Changing an antibody Fv against a fungal WD40 repeat protein

The target is a WD40 repeat domain-containing protein from Suillus luteus UH-Slu-Lm8-n1.

Target sequence: MSQLIPSTTPIRTFEDREGKVMTVAIFPNRPRMVTGSDDKTLRLWDLETGVVLKKMEGHCSEVWALAVSRDGRMIASGDFDGQFIAWHGETGESLIT

Starting Fv, with heavy and light chains each numbered sequentially: VH: QVQLVQSGAEVKKPGASVKVSCKASGFTSNKEFIHWVRQAPGQRLEWMGWILLPYDFEIYDAKFQGRVTITRDTSASTAYMELSSLRSEDTAVYYCARSTVSLLAFDVWGQGTLVTVSS VL: DIVMTQSPDSLAVSLGERATINCKSSQSLLSSKSNKKLLAWYQQKPGQPPKLLIYWLSTRASGVPDRFSGSGSGTDFTLTISSLQAEDVAVYYCKQGVVYTTFGGGTKVEIK

This is the structural model for those sequences.
Amino acid sequence: MSQLIPSTTPIRTFEDREGKVMTVAIFPNRPRMVTGSDDKTLRLWDLETGVVLKKMEGHCSEVWALAVSRDGRMIASGDFDGQFIAWHGETGESLIT
Amino acid sequence: QVQLVQSGAEVKKPGASVKVSCKASGFTSNKEFIHWVRQAPGQRLEWMGWILLPYDFEIYDAKFQGRVTITRDTSASTAYMELSSLRSEDTAVYYCARSTVSLLAFDVWGQGTLVTVSS
Amino acid sequence: DIVMTQSPDSLAVSLGERATINCKSSQSLLSSKSNKKLLAWYQQKPGQPPKLLIYWLSTRASGVPDRFSGSGSGTDFTLTISSLQAEDVAVYYCKQGVVYTTFGGGTKVEIK
Repeated sequence: MSQLIPSTTPIRTFEDREGKVMTVAIFPNRPRMVTGSDDKTLRLWDLETGVVLKKMEGHCSEVWALAVSRDGRMIASGDFDGQFIAWHGETGESLIT
Repeated sequence: QVQLVQSGAEVKKPGASVKVSCKASGFTSNKEFIHWVRQAPGQRLEWMGWILLPYDFEIYDAKFQGRVTITRDTSASTAYMELSSLRSEDTAVYYCARSTVSLLAFDVWGQGTLVTVSS
Repeated sequence: DIVMTQSPDSLAVSLGERATINCKSSQSLLSSKSNKKLLAWYQQKPGQPPKLLIYWLSTRASGVPDRFSGSGSGTDFTLTISSLQAEDVAVYYCKQGVVYTTFGGGTKVEIK
């Protein structure tokens, strides 16, 4: 399920005002998930507490494609613009080469 | 120019594993995908997964999750696809193909590797 | 899961005539900004690997003759060969994907 449990107003504000969750990926090895939104952001969630660990920005369009690597160390995301971004699974920061 | 050269044809028995190599040359970016796509005789193209070079970051189609492993060598010039617990329906030509983060289409393809699984 | 469905499975067309190949996605591939980057077409001749034909919905890959064109919106996409040539006998595949990739089932084009 499916209930995102924001601990405070900030999460409710984003969910209610800015975007609808388009896609979800569950981490394979910890109580964590990542969501992609039509507000062009991803959110990294702690499933034990229900808090957002990181709001992940960089996409230019709705984030509809999402995957977490088998070891949980990386996140792949895609938007309807066809933009691909890779992110660190622990921090939610984008990969810079 | 970018080229992908694959290892030669393989004949395997059911239950065995196969590891196909895909050597890349002419790559100009560190953010290039190597995809694996197979095609059974007379059948459609079937995407298996990718690895994002030069990282050890790979994603698999759910159909192959648990049986396929995509890896790379230390230099990141060669990608590998290993398929385990082979069955006769795994008989196919296996292709590697390149895309980039800026161009998602598969613009360079390897020549294909026939893997035959028979008892 | 996005399913890509091609029609027809095979098509016989006289030389110099128009061939039309359809591809339908189970979900819309275009954003509210009408971005086209998700769709590509591939040509595969017997015994050869596939070759990129069209990317970003309608952009021809290098060296592809302008008799090939791609179009579409939402869930419905079309590859058109305006004047079929002998060398165009092949199987044509549509494809979508940014993280996960899905191919259509292919359309075999033959000379009538």

All structures and binding effects here are inferred by computation, and none is measured.

Is heavy F33K/F57I with light S31F a good or bad idea for binding? Prediction: a very bad one, so the starting design stays the baseline. Originally, heavy F33 rests on target F84, heavy F57 covers a patch around target M74, and light S31 meets target F80. The variant cannot be placed reliably. Losing the aromatic rings may matter, but no single change can be blamed.

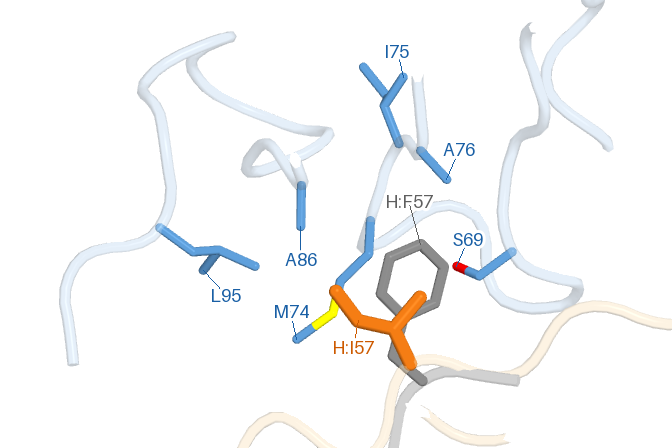
Heavy F57I, overlaid on the earlier pose near target M74, I75 and A76, with the old side chain gray, the new one orange and target residues blue. Here and below, any dashes link polar atoms that lie close in one sampled model; the text counts only contacts that most of the models share.

Is light L30S likely to gain or lose affinity? Prediction: likely to gain, and it becomes the baseline. The leucine has no stable contact, and the serine only grazes target F80. Elsewhere, hydrogen bonds appear from light S31 to target E62 and from heavy Q65 to target R70. The benefit may be indirect, with a small polar residue letting the loop settle differently.

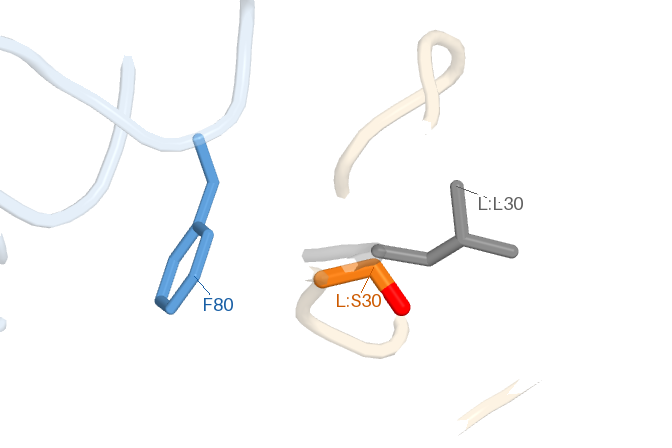
Light L30S beside target F80.

What does heavy Y55W/F57Y/I59L do to the strength of the complex? Prediction: nothing notable, and the baseline stays. Heavy position 55 trades target M74 for I96. Heavy Y57 keeps target M74 while shifting toward R73 and L95, and heavy L59 keeps target A67. Conserving aromatic and aliphatic character seems to preserve comparable packing.

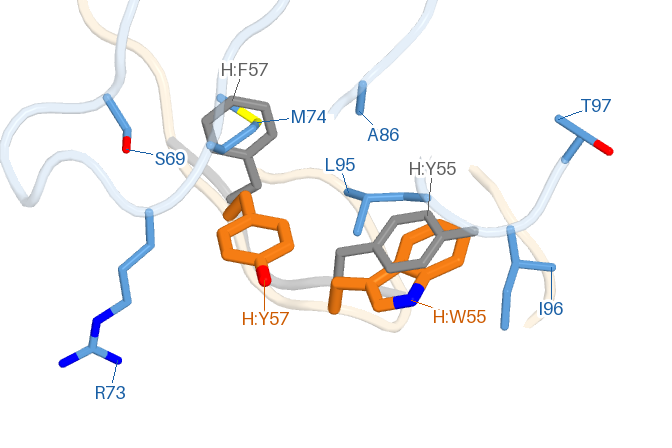
Heavy Y55W/F57Y near target R73, M74, L95 and I96.

Is heavy I59T/L104M with light S31N worth pursuing for binding? Prediction: no, it binds worse. Heavy T59 only brushes target A67, where isoleucine sits against both A67 and S69. Heavy position 104 moves from target G82 to F84, which loses heavy W50 and L52. Light N31 still hydrogen-bonds to target E62, so poorer hydrophobic packing is a plausible cause.

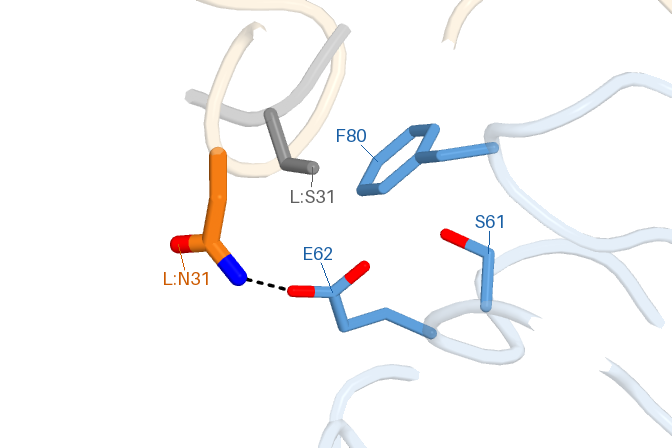
Light S31N near target S61, E62 and F80.

Should heavy F33M strengthen or weaken binding? Prediction: neither, and the baseline stays. Methionine lies against target F84 as phenylalanine does, suggesting that a flexible nonpolar side chain can stand in for the ring.

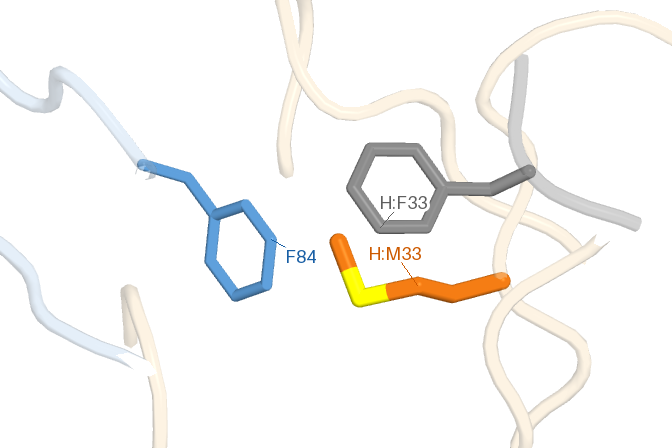
Heavy F33M beside target F84.

Does light L29R/S34L/Y100F give the target a stronger partner than the baseline? Prediction: no, an equivalent one, which is not kept. Light R29 gains a salt bridge to target E62, but light S31 loses its hydrogen bond there. Light L34 lacks the hydroxyl that bonds to the backbone of target F80, while light F100 retains target A67. The polar gains and losses may cancel.

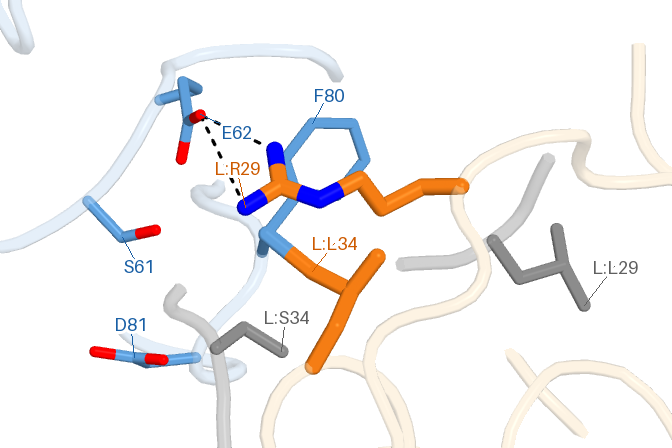
Light L29R/S34L near target E62, F80 and D81.

Heavy Y55D with light S31D/V98L: good idea or bad idea? Prediction: bad, as binding drops sharply. Light D31 replaces a hydrogen bond to target E62 with a nearby negative charge, which probably repels it. Heavy D55 gives up most of the tyrosine's contact with target M74, and light L98 trades target F84 for G82. Any of these could contribute.

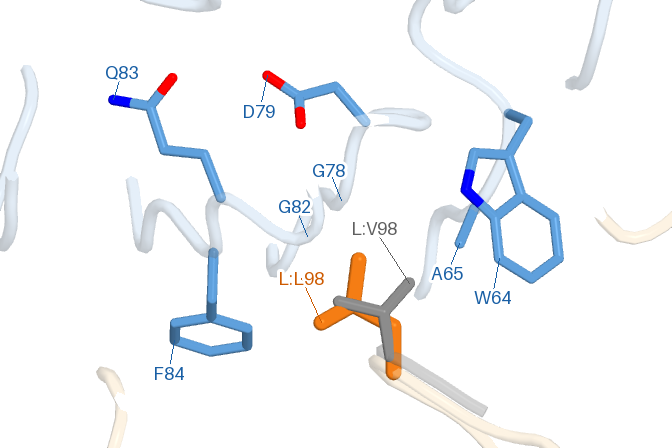
Light V98L near target W64, G78, G82 and F84.

Is heavy F57D with light K36I/V99F likely to gain or lose affinity? Prediction: likely to lose a great deal. No dependable bound arrangement emerges. In the baseline, heavy F57 covers a mostly nonpolar patch, light V99 nestles among target A65, A67, A76, S77 and F84, and light K36 is peripheral. Charge on the patch or crowding at the valine's site could explain the loss.

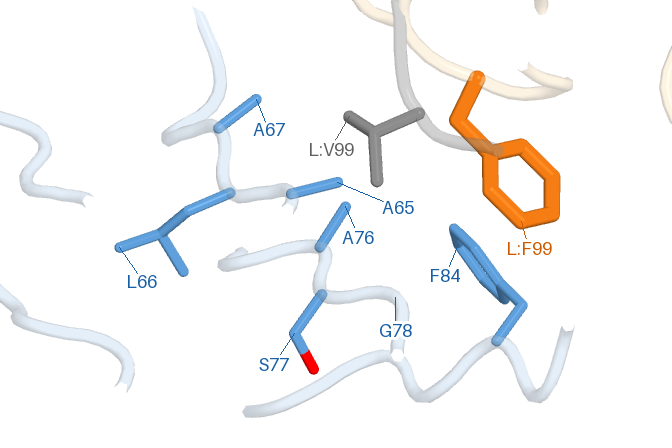
Light V99F, overlaid on the earlier pose near target A65, A67, A76 and F84.

What does light Y100D do to the strength of the complex? Prediction: it weakens it. Tyrosine leans on target A67, whereas aspartate finds no lasting partner, and neighboring light V99 loses target F84. A short, charged side chain seems a poor cover for alanine's methyl group.

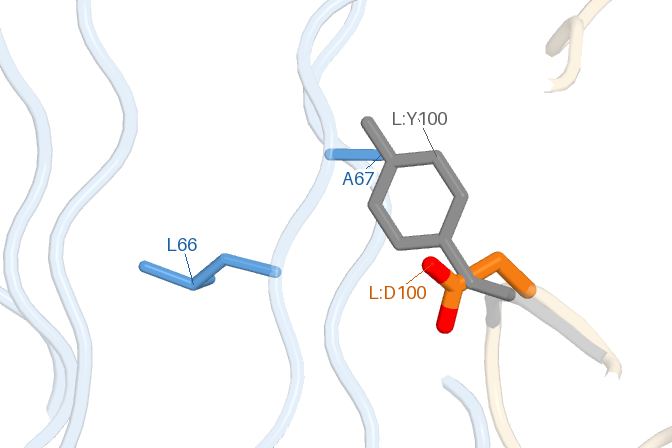
Light Y100D near target L66 and A67.

Is light V99A worth pursuing? Prediction: no, it binds far worse. The valine's contacts around target A65 and A76 vanish, leaving alanine just skimming target W64. The antibody shifts, and heavy W50 and L52 come off target F84. This lone change suggests that the branched valine fills a hollow and helps seat both chains.

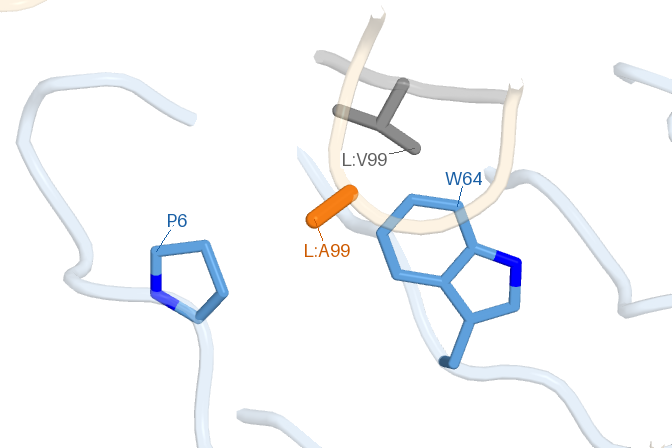
Light V99A near target P6 and W64, with the earlier binder overlaid on the new pose.

Should heavy F33Y/F57V with light S30G strengthen or weaken binding? Prediction: weaken it greatly. The baseline has heavy F33 on target F84, heavy F57 around target M74, and light S30 grazing target F80. The variant's placement is too uncertain for contacts to explain the result.

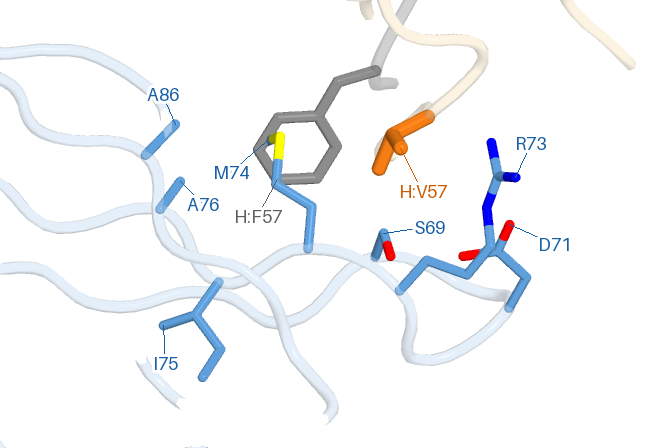
Heavy F57V near target S69, M74, A76 and A86.

Does heavy L104A give the target a stronger partner than the baseline? Prediction: no, an equivalent one, so leucine stays. Alanine gives up the contact with target G82, while light V98 picks one up. The leucine appears dispensable.

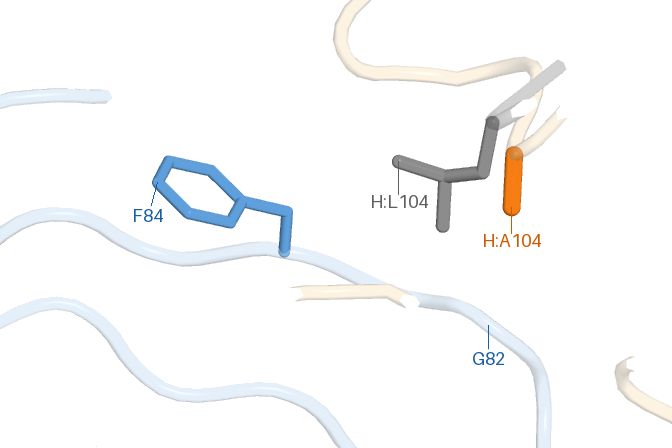
Heavy L104A near target G82 and F84.

Is heavy I59M/L104H with light V99G a good or bad idea? Prediction: bad, with a steep fall in binding. Light G99 loses the valine's packing, while heavy M59 and H104 keep only faint contact with target A67 and G82, respectively. The antibody shifts, as it does with light V99A, so removing the valine may be enough to explain the loss.

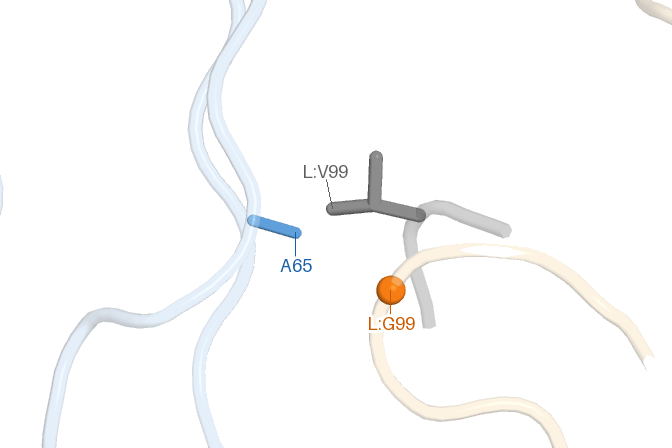
Light V99G near target A65, with the earlier binder overlaid on the new pose.

Is light S31G/K37R/L38V likely to gain or lose affinity? Prediction: likely to gain, and it becomes the baseline. Light R37 reaches target G82, where the lysine has no stable contact, and the smaller light V38 eases away from target F80 and G82. Light G31 gives up the hydrogen bond to target E62, but light S32 now makes side-chain and backbone bonds there. The loop may fit better as a whole, though no one change can take the credit.

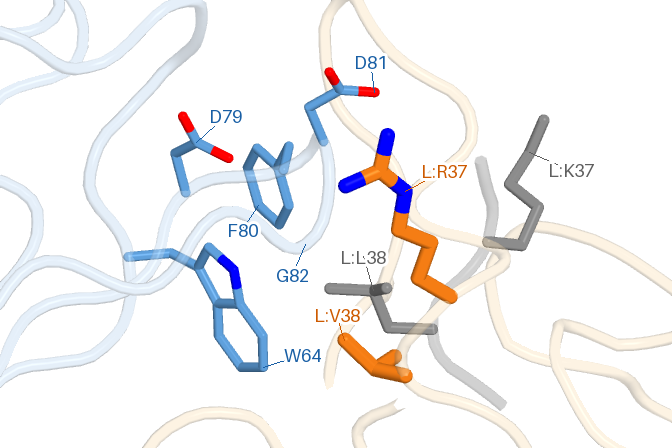
Light K37R/L38V near target W64, F80, D81 and G82.

What does heavy F57V/L104Y with light S32T do to the strength of the complex? Prediction: it weakens it severely. Heavy V57 keeps target M74 but loses the ring's reach to R73 and L95. Heavy position 104 moves from target G82 to F84. Light T32 keeps a hydrogen bond to target E62 but loses the backbone bond and the bond to target S61. Light K33 and N35 also lose interactions with target F80, so the damage may be spread over both chains.

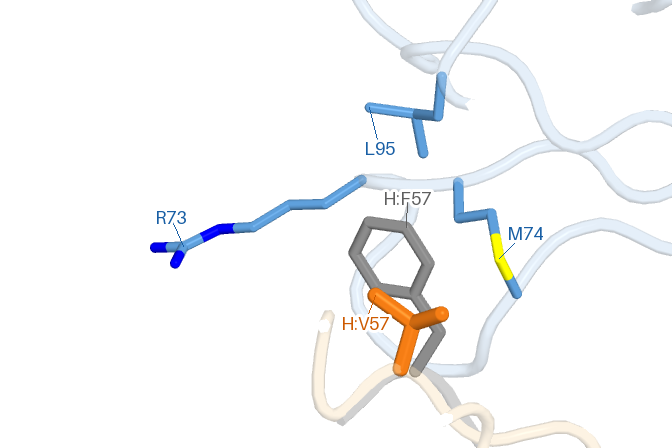
Heavy F57V near target R73, M74 and L95.

The best design carries light L30S/S31G/K37R/L38V with an unchanged heavy chain. It is predicted to bind far better than the start, and its interface is modelled with confidence.

Final sequence: VH: QVQLVQSGAEVKKPGASVKVSCKASGFTSNKEFIHWVRQAPGQRLEWMGWILLPYDFEIYDAKFQGRVTITRDTSASTAYMELSSLRSEDTAVYYCARSTVSLLAFDVWGQGTLVTVSS VL: DIVMTQSPDSLAVSLGERATINCKSSQSLSGSKSNKRVLAWYQQKPGQPPKLLIYWLSTRASGVPDRFSGSGSGTDFTLTISSLQAEDVAVYYCKQGVVYTTFGGGTKVEIK

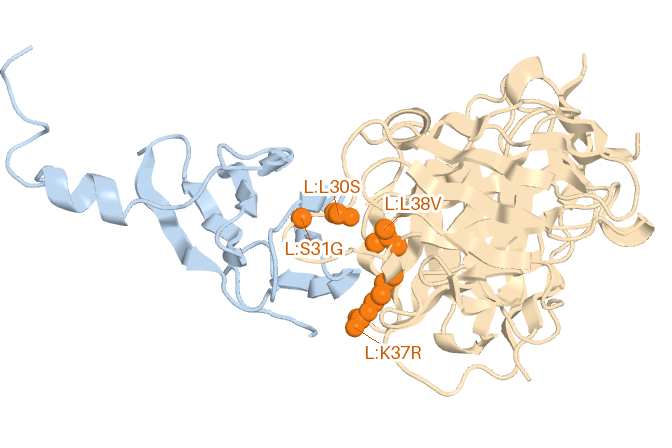
The whole final complex, with the target pale blue, the binder pale orange and side chains that differ from the start as orange spheres.

The predictions favor a binder that covers the target's strands with nonpolar side chains. Light V99 is the clearest anchor, and light position 100 appears to want a ring against target A67. Heavy F33, W50, L52 and V101 join light V98 and V99 around target F84, with methionine also acceptable at heavy 33. An aromatic residue seems preferred at heavy 57, near target M74, although that position only ever changes alongside others. Heavy 104 can shrink to alanine at no evident cost.

Around this core, the predictions favor small residues at light 30 and 31, in a loop that also carries R37 and V38. That loop offers hydrogen bonds from light S32 to target S61 and E62, and from light N35 to the backbone of target F80 and G82, while the heavy framework bonds to target R70. They argue against shrinking light V99 or putting aspartate at light 100. Less certainly, they also disfavor a bulky residue at light 99, loss of the ring at heavy 57, and negative charge beside target E62.